# Antibody Fv substitutions at the interface with an FHA domain-containing protein

The target is an FHA domain-containing protein from Comamonadaceae.

Target sequence: MDYEKTMLFKPGMALPKIANSRPAPLTPAAPLQADVKVLSGAAAGRQVSLVKVVTTIGKPGVAVASITKRHHGFVLAHVEGDEKPVLNGESITDVPVTLKDGDRIEVVGTTMLFIQR

Starting Fv, numbered sequentially along each chain: VH: DVQLQESGPSLVKPSQTLSLTCSVTGDSIRSRYWSWIRKFPGNRLEYMGYVYSAENKFYNPSLKSRISITRDTSKNQYYLDLNSVTTEDTATYYCANESGQYWGQGTLVTVSA VL: DIVLTQSPATLSVTPGNSVSLSCRASQSIYNQLHWYQQKSHESPRLLIKYADRLHSGIPSRFSGSGSGTDFTLSINSVETEDFGMYFCQQLFSRPYTFGGGTKLEIK

Folding the sequences together gives this model.
Amino acid sequence: MDYEKTMLFKPGMALPKIANSRPAPLTPAAPLQADVKVLSGAAAGRQVSLVKVVTTIGKPGVAVASITKRHHGFVLAHVEGDEKPVLNGESITDVPVTLKDGDRIEVVGTTMLFIQR
Amino acid sequence: DVQLQESGPSLVKPSQTLSLTCSVTGDSIRSRYWSWIRKFPGNRLEYMGYVYSAENKFYNPSLKSRISITRDTSKNQYYLDLNSVTTEDTATYYCANESGQYWGQGTLVTVSA
Amino acid sequence: DIVLTQSPATLSVTPGNSVSLSCRASQSIYNQLHWYQQKSHESPRLLIKYADRLHSGIPSRFSGSGSGTDFTLSINSVETEDFGMYFCQQLFSRPYTFGGGTKLEIK
């Protein structure tokens, strides 16, 4: 149950750290692998694998969202700030939302594409 | 419910600056990417650019140094300034959120001597 | 800039029949494509988000499919209110360009 929360200091993009893999579980879990491709800003074009259980995106003190790896998929949630993440053009509520391949996420002016394999 | 309304002149002379205002109600302009789009005679649509903040904006390279998009969060408005217009800038101008869910009614701007 | 090519330019259909409209991108845009309807003297109306997601309030006779470079808008059992212009727009890379449109008209 070691979670590593990764948060970028600069506005506009949160880049999750690439963690060394833990030993694979012995049972074949569903292959929950996903990436975030940045579509806007200085980091546009960068693609980062979601390897940690919790990845945070945003700017502390302004707006922060999380993407949590669960056994059924990846979940987007609002963590901090007055402005909620925008999912496919609509602000989410305080209720976490399961992401689908191709979902567009917008946080603090940064747009990202969720890619699930 | 979110609503957008363009306002500004319907006639502008060549070489002048076209200035339009988009008034947004039902949502804070701080929460979305806000864009300007224009439709030329002949049904060609052009994405002009967006504003999110002073440091996060984009202008279509076809409009480069002629375009400025700014916002005023206290009035919940954002603005288009297009400098040095020619008759080729005659179009219907729309404000919209960048995902395209909400559009203003559009305002026809004619550039004519 | 990413070029979107829509075909056909004009599509004539009898109400009750089904149609498909094509939008082809000059490079892969994943699923980052919207479809709009625009009737005379109206603003564009969002129909389909991100290639295949029906926008809230849009009749289920509208559907979208495709990914990468080839995209299709389908209208099952066209109604008289469906006639007008249809545009695709890519949201992958700015400037977020539009296709040239398809005019759907009564046969």

All structures and outcomes are computed rather than measured, reflecting how a prediction rates each variant's interface.

## The second loop of each chain

In trial 1, heavy-chain Y52K leaves the modelled interface about the same. In CDR-H2, Tyr52 hydrogen-bonds to target Glu83 and rests against Val108, whereas lysine only grazes target Glu83 and Val86. Hydrogen bonds gained elsewhere may offset the loss. The starting design remains the current lead.

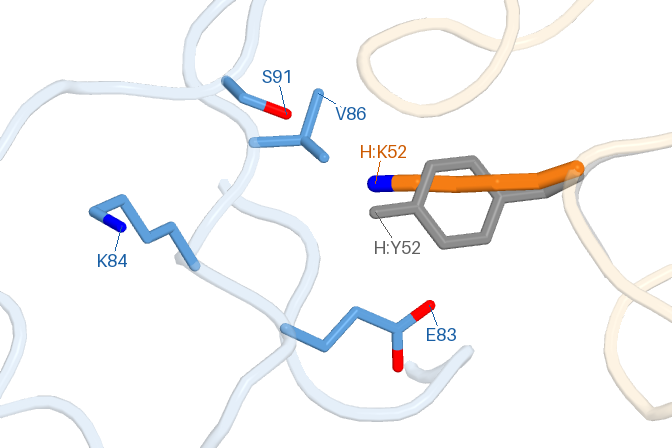
Heavy-chain Y52K near target Glu83 and Val86, with the old binder laid onto the new pose, the old side chain gray, the new one orange and target residues blue. The close-ups each come from a single predicted structure, whose polar contacts are dashed; the text counts only contacts that most of the models share.

Trial 2 introduces light-chain R53Y/F92V, and the modelled interface deteriorates sharply. Arg53 in CDR-L2 forms a salt bridge with target Asp103 and a hydrogen bond to the Asp101 backbone, while Phe92 in CDR-L3 lies against target Leu39. Losing either the charge or the hydrophobic bulk could be responsible, but the variant cannot be placed reliably on the target.

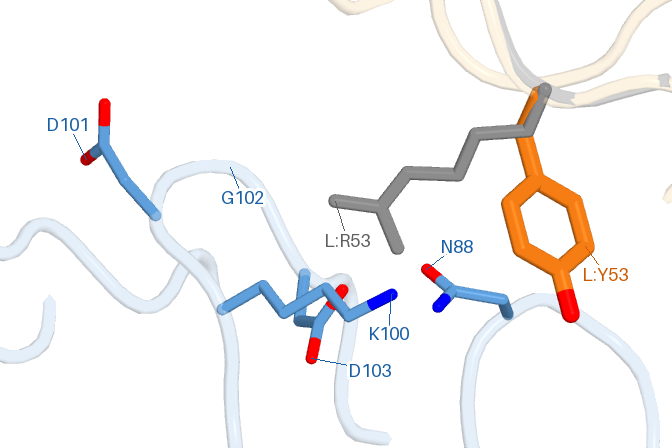
Light-chain R53Y, laid onto the earlier design's pose, near target Asp101 and Asp103.

With light-chain Y50F in trial 3, the modelled interface improves. Both rings sit against target Asn88 and Arg104, so the contacts of this CDR-L2 residue do not explain why removing its hydroxyl helps. The variant becomes the current lead.

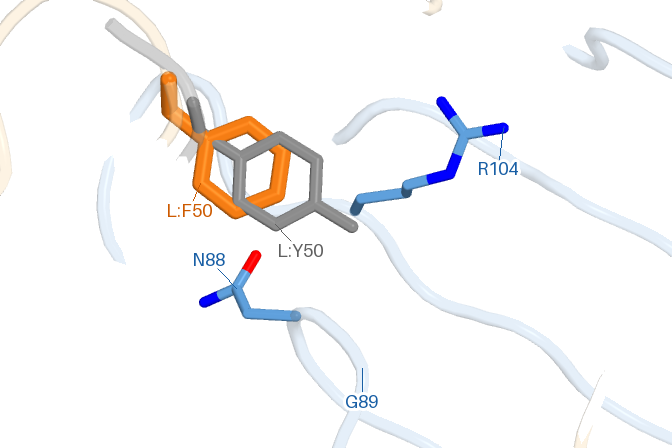
Light-chain Y50F beside target Asn88, Gly89 and Arg104.

## The first loop of each chain

Heavy-chain Y33A, in trial 4, leaves the modelled interface essentially unchanged. Tyr33 in CDR-H1 covers target Glu106 and Gly109 and hydrogen-bonds to the Gly109 backbone, while alanine makes no consistent contact. The tyrosine apparently contributes little on balance, although it stays in the current lead.

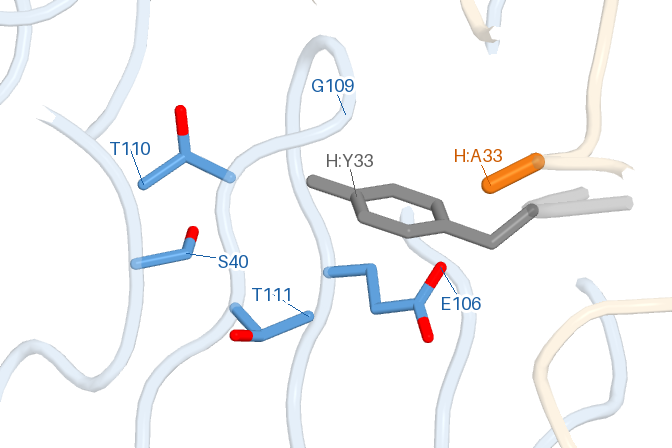
Heavy-chain Y33A beside target Glu106 and Gly109.

Trial 5 tests light-chain Y30W/F92D, under which the modelled interface deteriorates greatly. In CDR-L1, Tyr30 meets target Leu113, but the larger tryptophan lies against target Lys37 instead. Phe92 contacts that lysine in the current lead, whereas aspartate only brushes target Leu39. Disrupted hydrophobic packing is a plausible cause, though neither substitution is isolated.

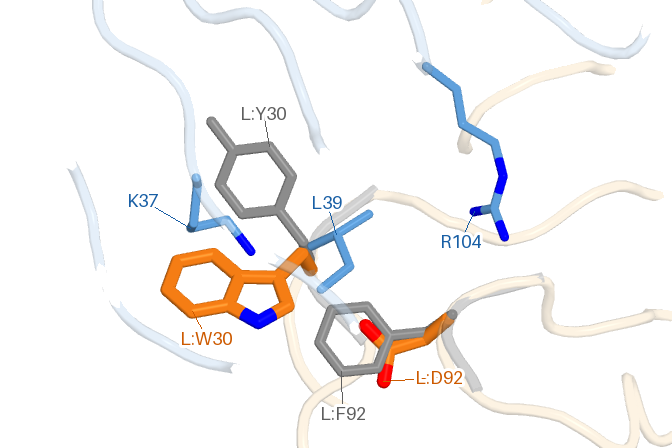
Light-chain Y30W/F92D near target Lys37, Leu39 and Arg104, with the old binder laid onto the new pose.

Heavy-chain Y33G and light-chain Q32L come together in trial 6, and the modelled interface deteriorates severely. No dependable pose emerges. Glycine removes the ring beside target Glu106 and Gly109, and leucine cannot reproduce the hydrogen bond from Gln32 to target Arg104. Since alanine is tolerated at heavy-chain position 33, Q32L is the likelier cause, although glycine could also loosen CDR-H1.

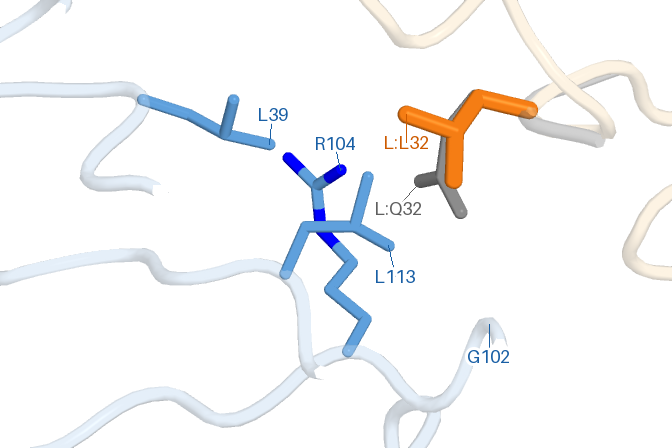
Light-chain Q32L, laid onto the earlier design's pose, near target Leu39, Arg104 and Leu113.

In trial 7, light-chain Q32S is made alone, and the modelled interface deteriorates sharply. The pose is again uncertain, but the loss now traces to one position. Serine is polar yet probably too short to reach target Arg104, which suggests that this site needs both the length and the hydrogen-bonding ability of glutamine. The current lead keeps Gln32.

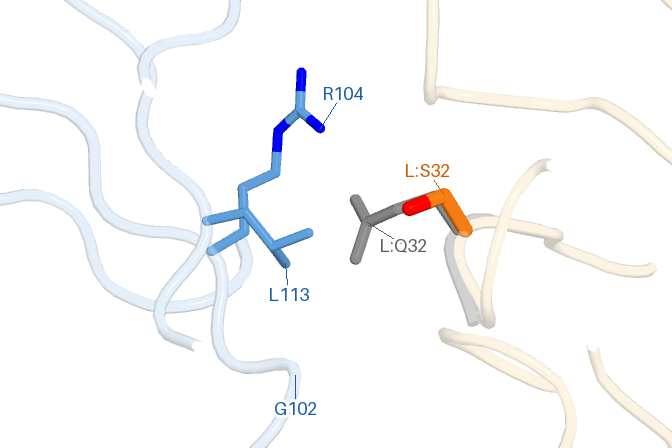
Light-chain Q32S, laid onto the earlier design's pose, near target Gly102, Arg104 and Leu113.

## Around target Ser40, Glu83 and Arg104

Trial 8 combines heavy-chain Q101F with light-chain R94E, and the modelled interface improves. In CDR-H3, a glutamine that only skims target Gly89 and Glu90 gives way to a ring that packs against Glu90. In CDR-L3, Arg94 holds a positive charge near target Arg104, whereas glutamate settles against target Ser40.

The pose also shifts, bringing heavy-chain Ser31 and Arg32 into hydrogen bonds with target Glu83 and Ser91, respectively. Relief of charge repulsion and fuller packing may both contribute. Both substitutions enter the current lead.

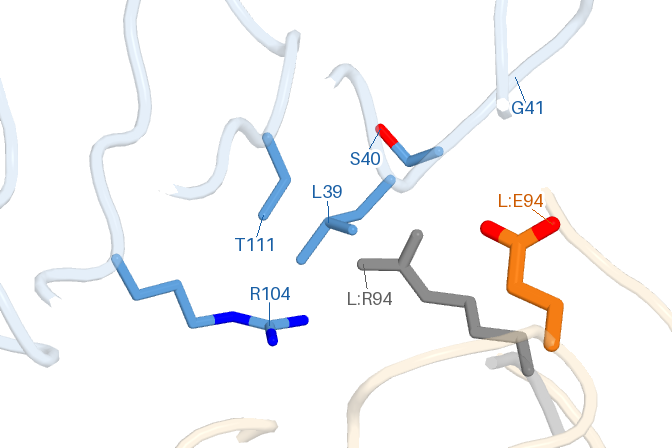
Light-chain R94E beside target Ser40 and Arg104.

When trial 9 adds heavy-chain Y33K and light-chain F50L, the modelled interface improves substantially. Lys33 retains the tyrosine's contacts with target Glu106 and Gly109 and adds hydrogen bonds to target Ser40 and Thr111. A flexible, positively charged side chain plausibly suits this site, where two hydroxyls lie near an acidic residue.

Leu50 stays against target Asn88 but gives up the ring's contact with Arg104. Elsewhere, heavy-chain Arg32 gains packing against target Val86, light-chain Arg53 gains a hydrogen bond to the target Asp101 backbone, and heavy-chain Tyr52 loses one to target Gly109. The gain cannot be assigned to either substitution alone, and both are carried forward.

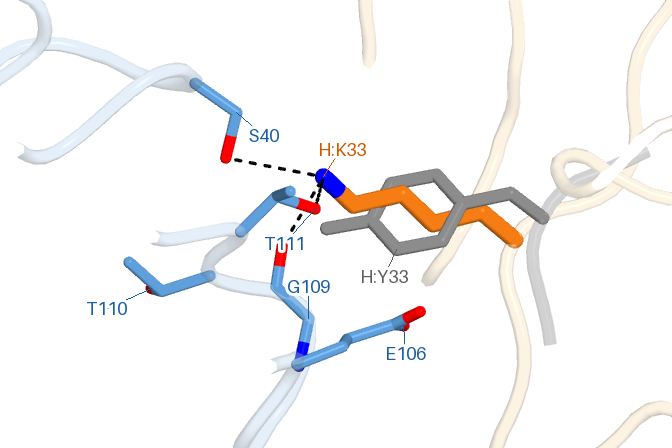
Heavy-chain Y33K among target Ser40, Glu106, Gly109 and Thr111.

Trial 10 pairs heavy-chain Y52P with light-chain L91F, and the modelled interface deteriorates. Proline loses the tyrosine's contacts with target Glu83, Val108 and Gly109. In CDR-L3, Phe91 keeps the backbone hydrogen bond to target Arg104 but not the leucine's packing. The pose shifts, and heavy-chain Arg32 leaves target Val86 and Ser91 for Gly89. Because lysine is tolerated at position 52 in trial 1, proline's rigidity or phenylalanine's bulk may matter more than the missing tyrosine. Neither substitution is kept.

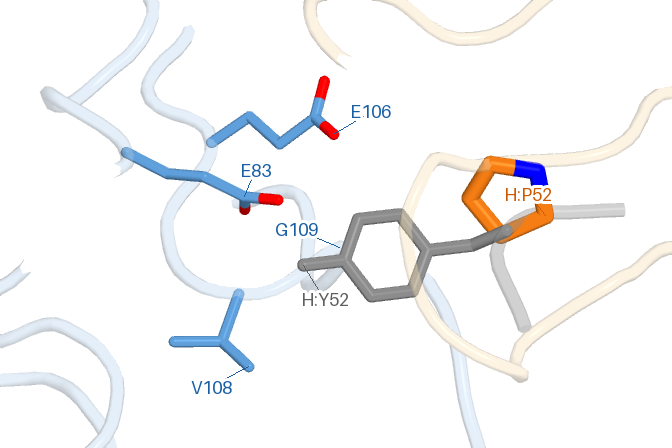
Heavy-chain Y52P near target Glu83, Val108 and Gly109.

## The surface around target Leu39 and Leu113

Heavy-chain E98Q and light-chain F92I, in trial 11, make little difference to the modelled interface and are not adopted. In CDR-H3, the salt bridge from Glu98 to target Arg104 dwindles to a marginal contact. Isoleucine reaches only target Leu39, where Phe92 also spans target Lys37 and Leu113. The contacts do not explain why these losses cost so little, but neither the salt bridge nor the ring appears essential here.

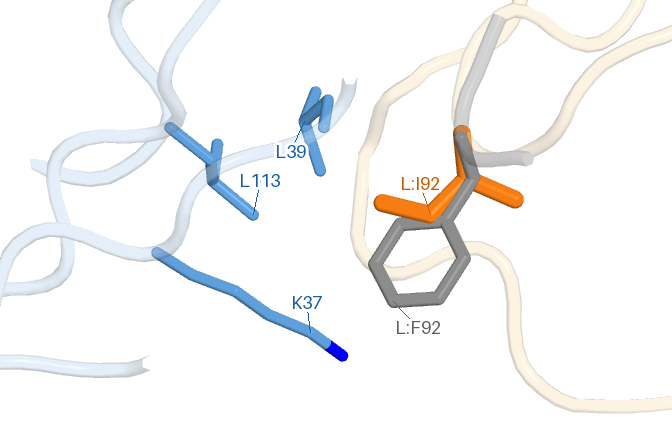
Light-chain F92I beside target Lys37, Leu39 and Leu113.

In trial 12, light-chain F92Y holds the modelled interface level. Tyrosine preserves the packing against target Lys37, Leu39 and Leu113 and adds a hydrogen bond to Lys37. That bond may merely replace one the lysine would make with water. The current lead retains phenylalanine.

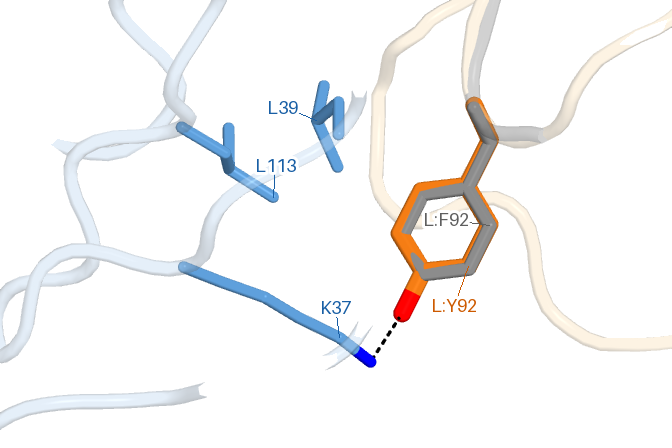
Light-chain F92Y beside target Lys37, Leu39 and Leu113.

With heavy-chain Y50S and light-chain Y30L in trial 13, the modelled interface deteriorates. Heavy-chain Tyr50, in CDR-H2, only brushes target Ser40 and Gly41, and serine makes no lasting contact. Light-chain Tyr30 hydrogen-bonds to target Asp101 and lies across Gly102, Leu113 and Ile115, while leucine scarcely reaches the last two.

Heavy-chain Lys33 also loses its hydrogen bonds to target Ser40 and Thr111, although new ones involving backbone atoms appear. Reduced hydrophobic coverage or this rearrangement could account for the result, and the pair is set aside.

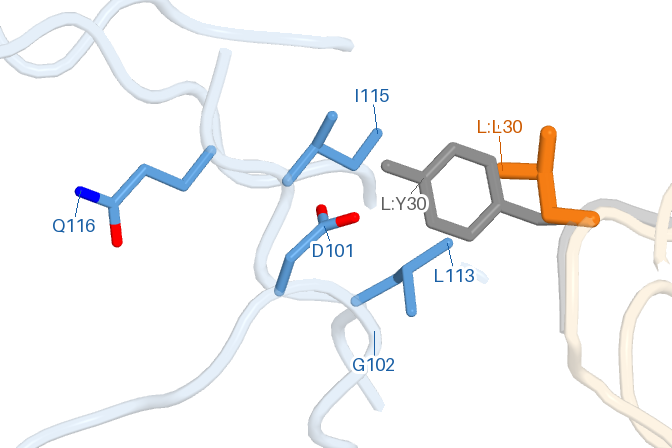
Light-chain Y30L near target Asp101, Gly102, Leu113 and Ile115.

Trial 14, light-chain N31S, brings no appreciable change in the modelled interface. Asn31 in CDR-L1 hydrogen-bonds to the target Gly102 backbone, which serine hardly reaches, and neighbouring Tyr30 loses its contacts with target Asp101 and Gly102. These contacts therefore seem dispensable, so any contribution from Tyr30 may lie in covering target Leu113 and Ile115. The current lead is unchanged.

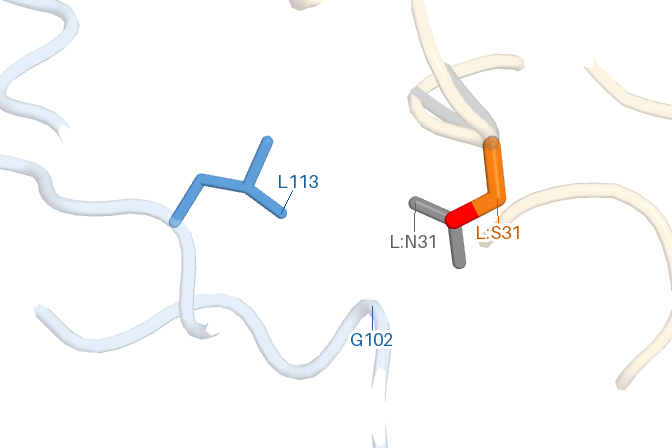
Light-chain N31S near target Gly102 and Leu113.

## CDR-H1 and the acidic residues facing it

Under heavy-chain K33E/S99G in trial 15, the modelled interface deteriorates greatly. Glu33 still hydrogen-bonds to target Ser40, but it loses the bond to target Thr111 and places a negative charge beside target Glu106. In CDR-H3, glycine removes only a faint contact with target Gly89. Charge repulsion is the most plausible explanation, consistent with the tolerance of tyrosine, alanine and lysine at position 33. However, contacts made by other CDR-H3 residues also rearrange, so S99G may contribute. Both are dropped.

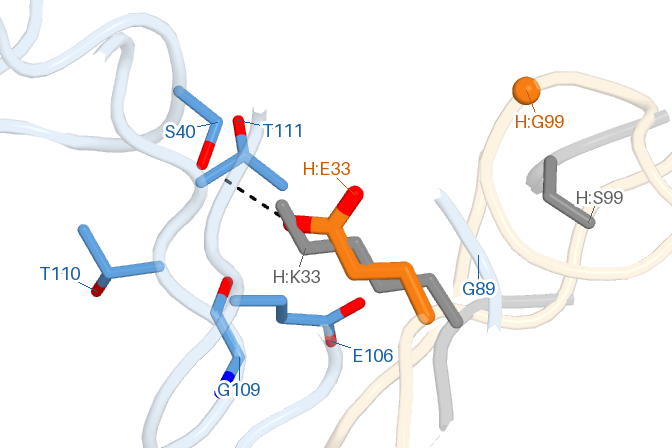
Heavy-chain K33E/S99G near target Ser40, Gly89, Glu106 and Thr111.

Trial 16 introduces heavy-chain S31R and light-chain Y96E, and the modelled interface stays about level. Arginine exchanges the serine's hydrogen bond to target Glu83 for a salt bridge with target Asp82, possibly an even trade. At position 96 in CDR-L3, both side chains make only marginal contact with target Arg104, so the added negative charge forms no salt bridge. Neither substitution is retained.

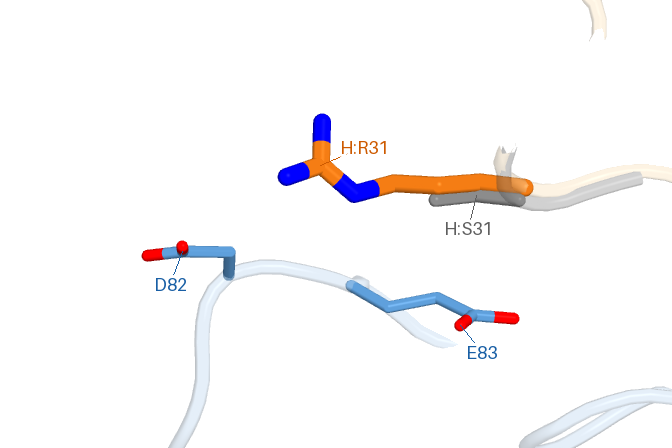
Heavy-chain S31R beside target Asp82 and Glu83.

## The interface as a whole

The best design is the current lead from trial 9, which carries heavy-chain Y33K/Q101F and light-chain Y50L/R94E. Its modelled interface is greatly improved over the start and is predicted with confidence.

Final sequence: VH: DVQLQESGPSLVKPSQTLSLTCSVTGDSIRSRKWSWIRKFPGNRLEYMGYVYSAENKFYNPSLKSRISITRDTSKNQYYLDLNSVTTEDTATYYCANESGFYWGQGTLVTVSA VL: DIVLTQSPATLSVTPGNSVSLSCRASQSIYNQLHWYQQKSHESPRLLIKLADRLHSGIPSRFSGSGSGTDFTLSINSVETEDFGMYFCQQLFSEPYTFGGGTKLEIK

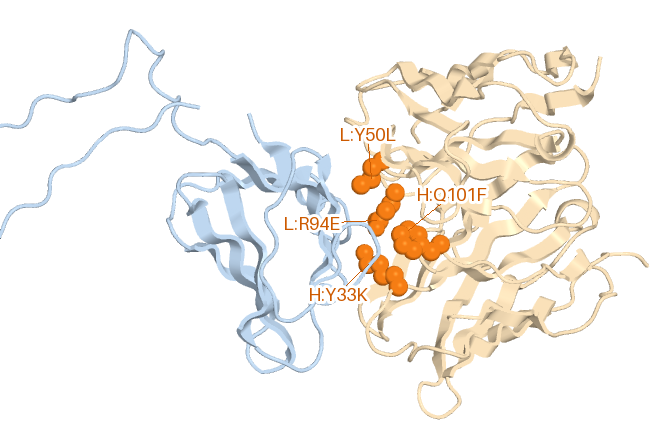
The whole final complex, with the target pale blue, the binder pale orange and side chains that differ from the start shown as orange spheres.

The predictions favor a binder that meets target Arg104 with hydrogen bonds and keeps positive charge away from it. Glutamine at light-chain position 32 has the clearest support, since shortening it to serine alone causes a large loss. Glutamate at light-chain position 94 is favored over arginine, although it is tested only together with heavy-chain Phe101, which lies against target Gly89 and Glu90.

At heavy-chain position 33, the preferred design has a long, positive side chain that reaches target Ser40 and Thr111 beside Glu106. That lysine arrives together with light-chain Leu50, and the isolated Y50F result separately supports a nonpolar side chain next to target Asn88.

Over target Leu39, Leu113 and Ile115, the predictions favor keeping tyrosine at light-chain position 30 and a sizeable hydrophobic or aromatic residue at position 92, where phenylalanine, tyrosine and isoleucine are all tolerated. Light-chain Arg53 appears worth retaining opposite target Asp103, though the evidence for positions 30 and 53 comes from paired substitutions.

Paired trials likewise argue against acidic residues at heavy-chain position 33 or light-chain position 92, and against combining heavy-chain Pro52 with light-chain Phe91. A new hydrogen bond to target Lys37 or salt bridge to Asp82 brings no evident gain in predicted binding.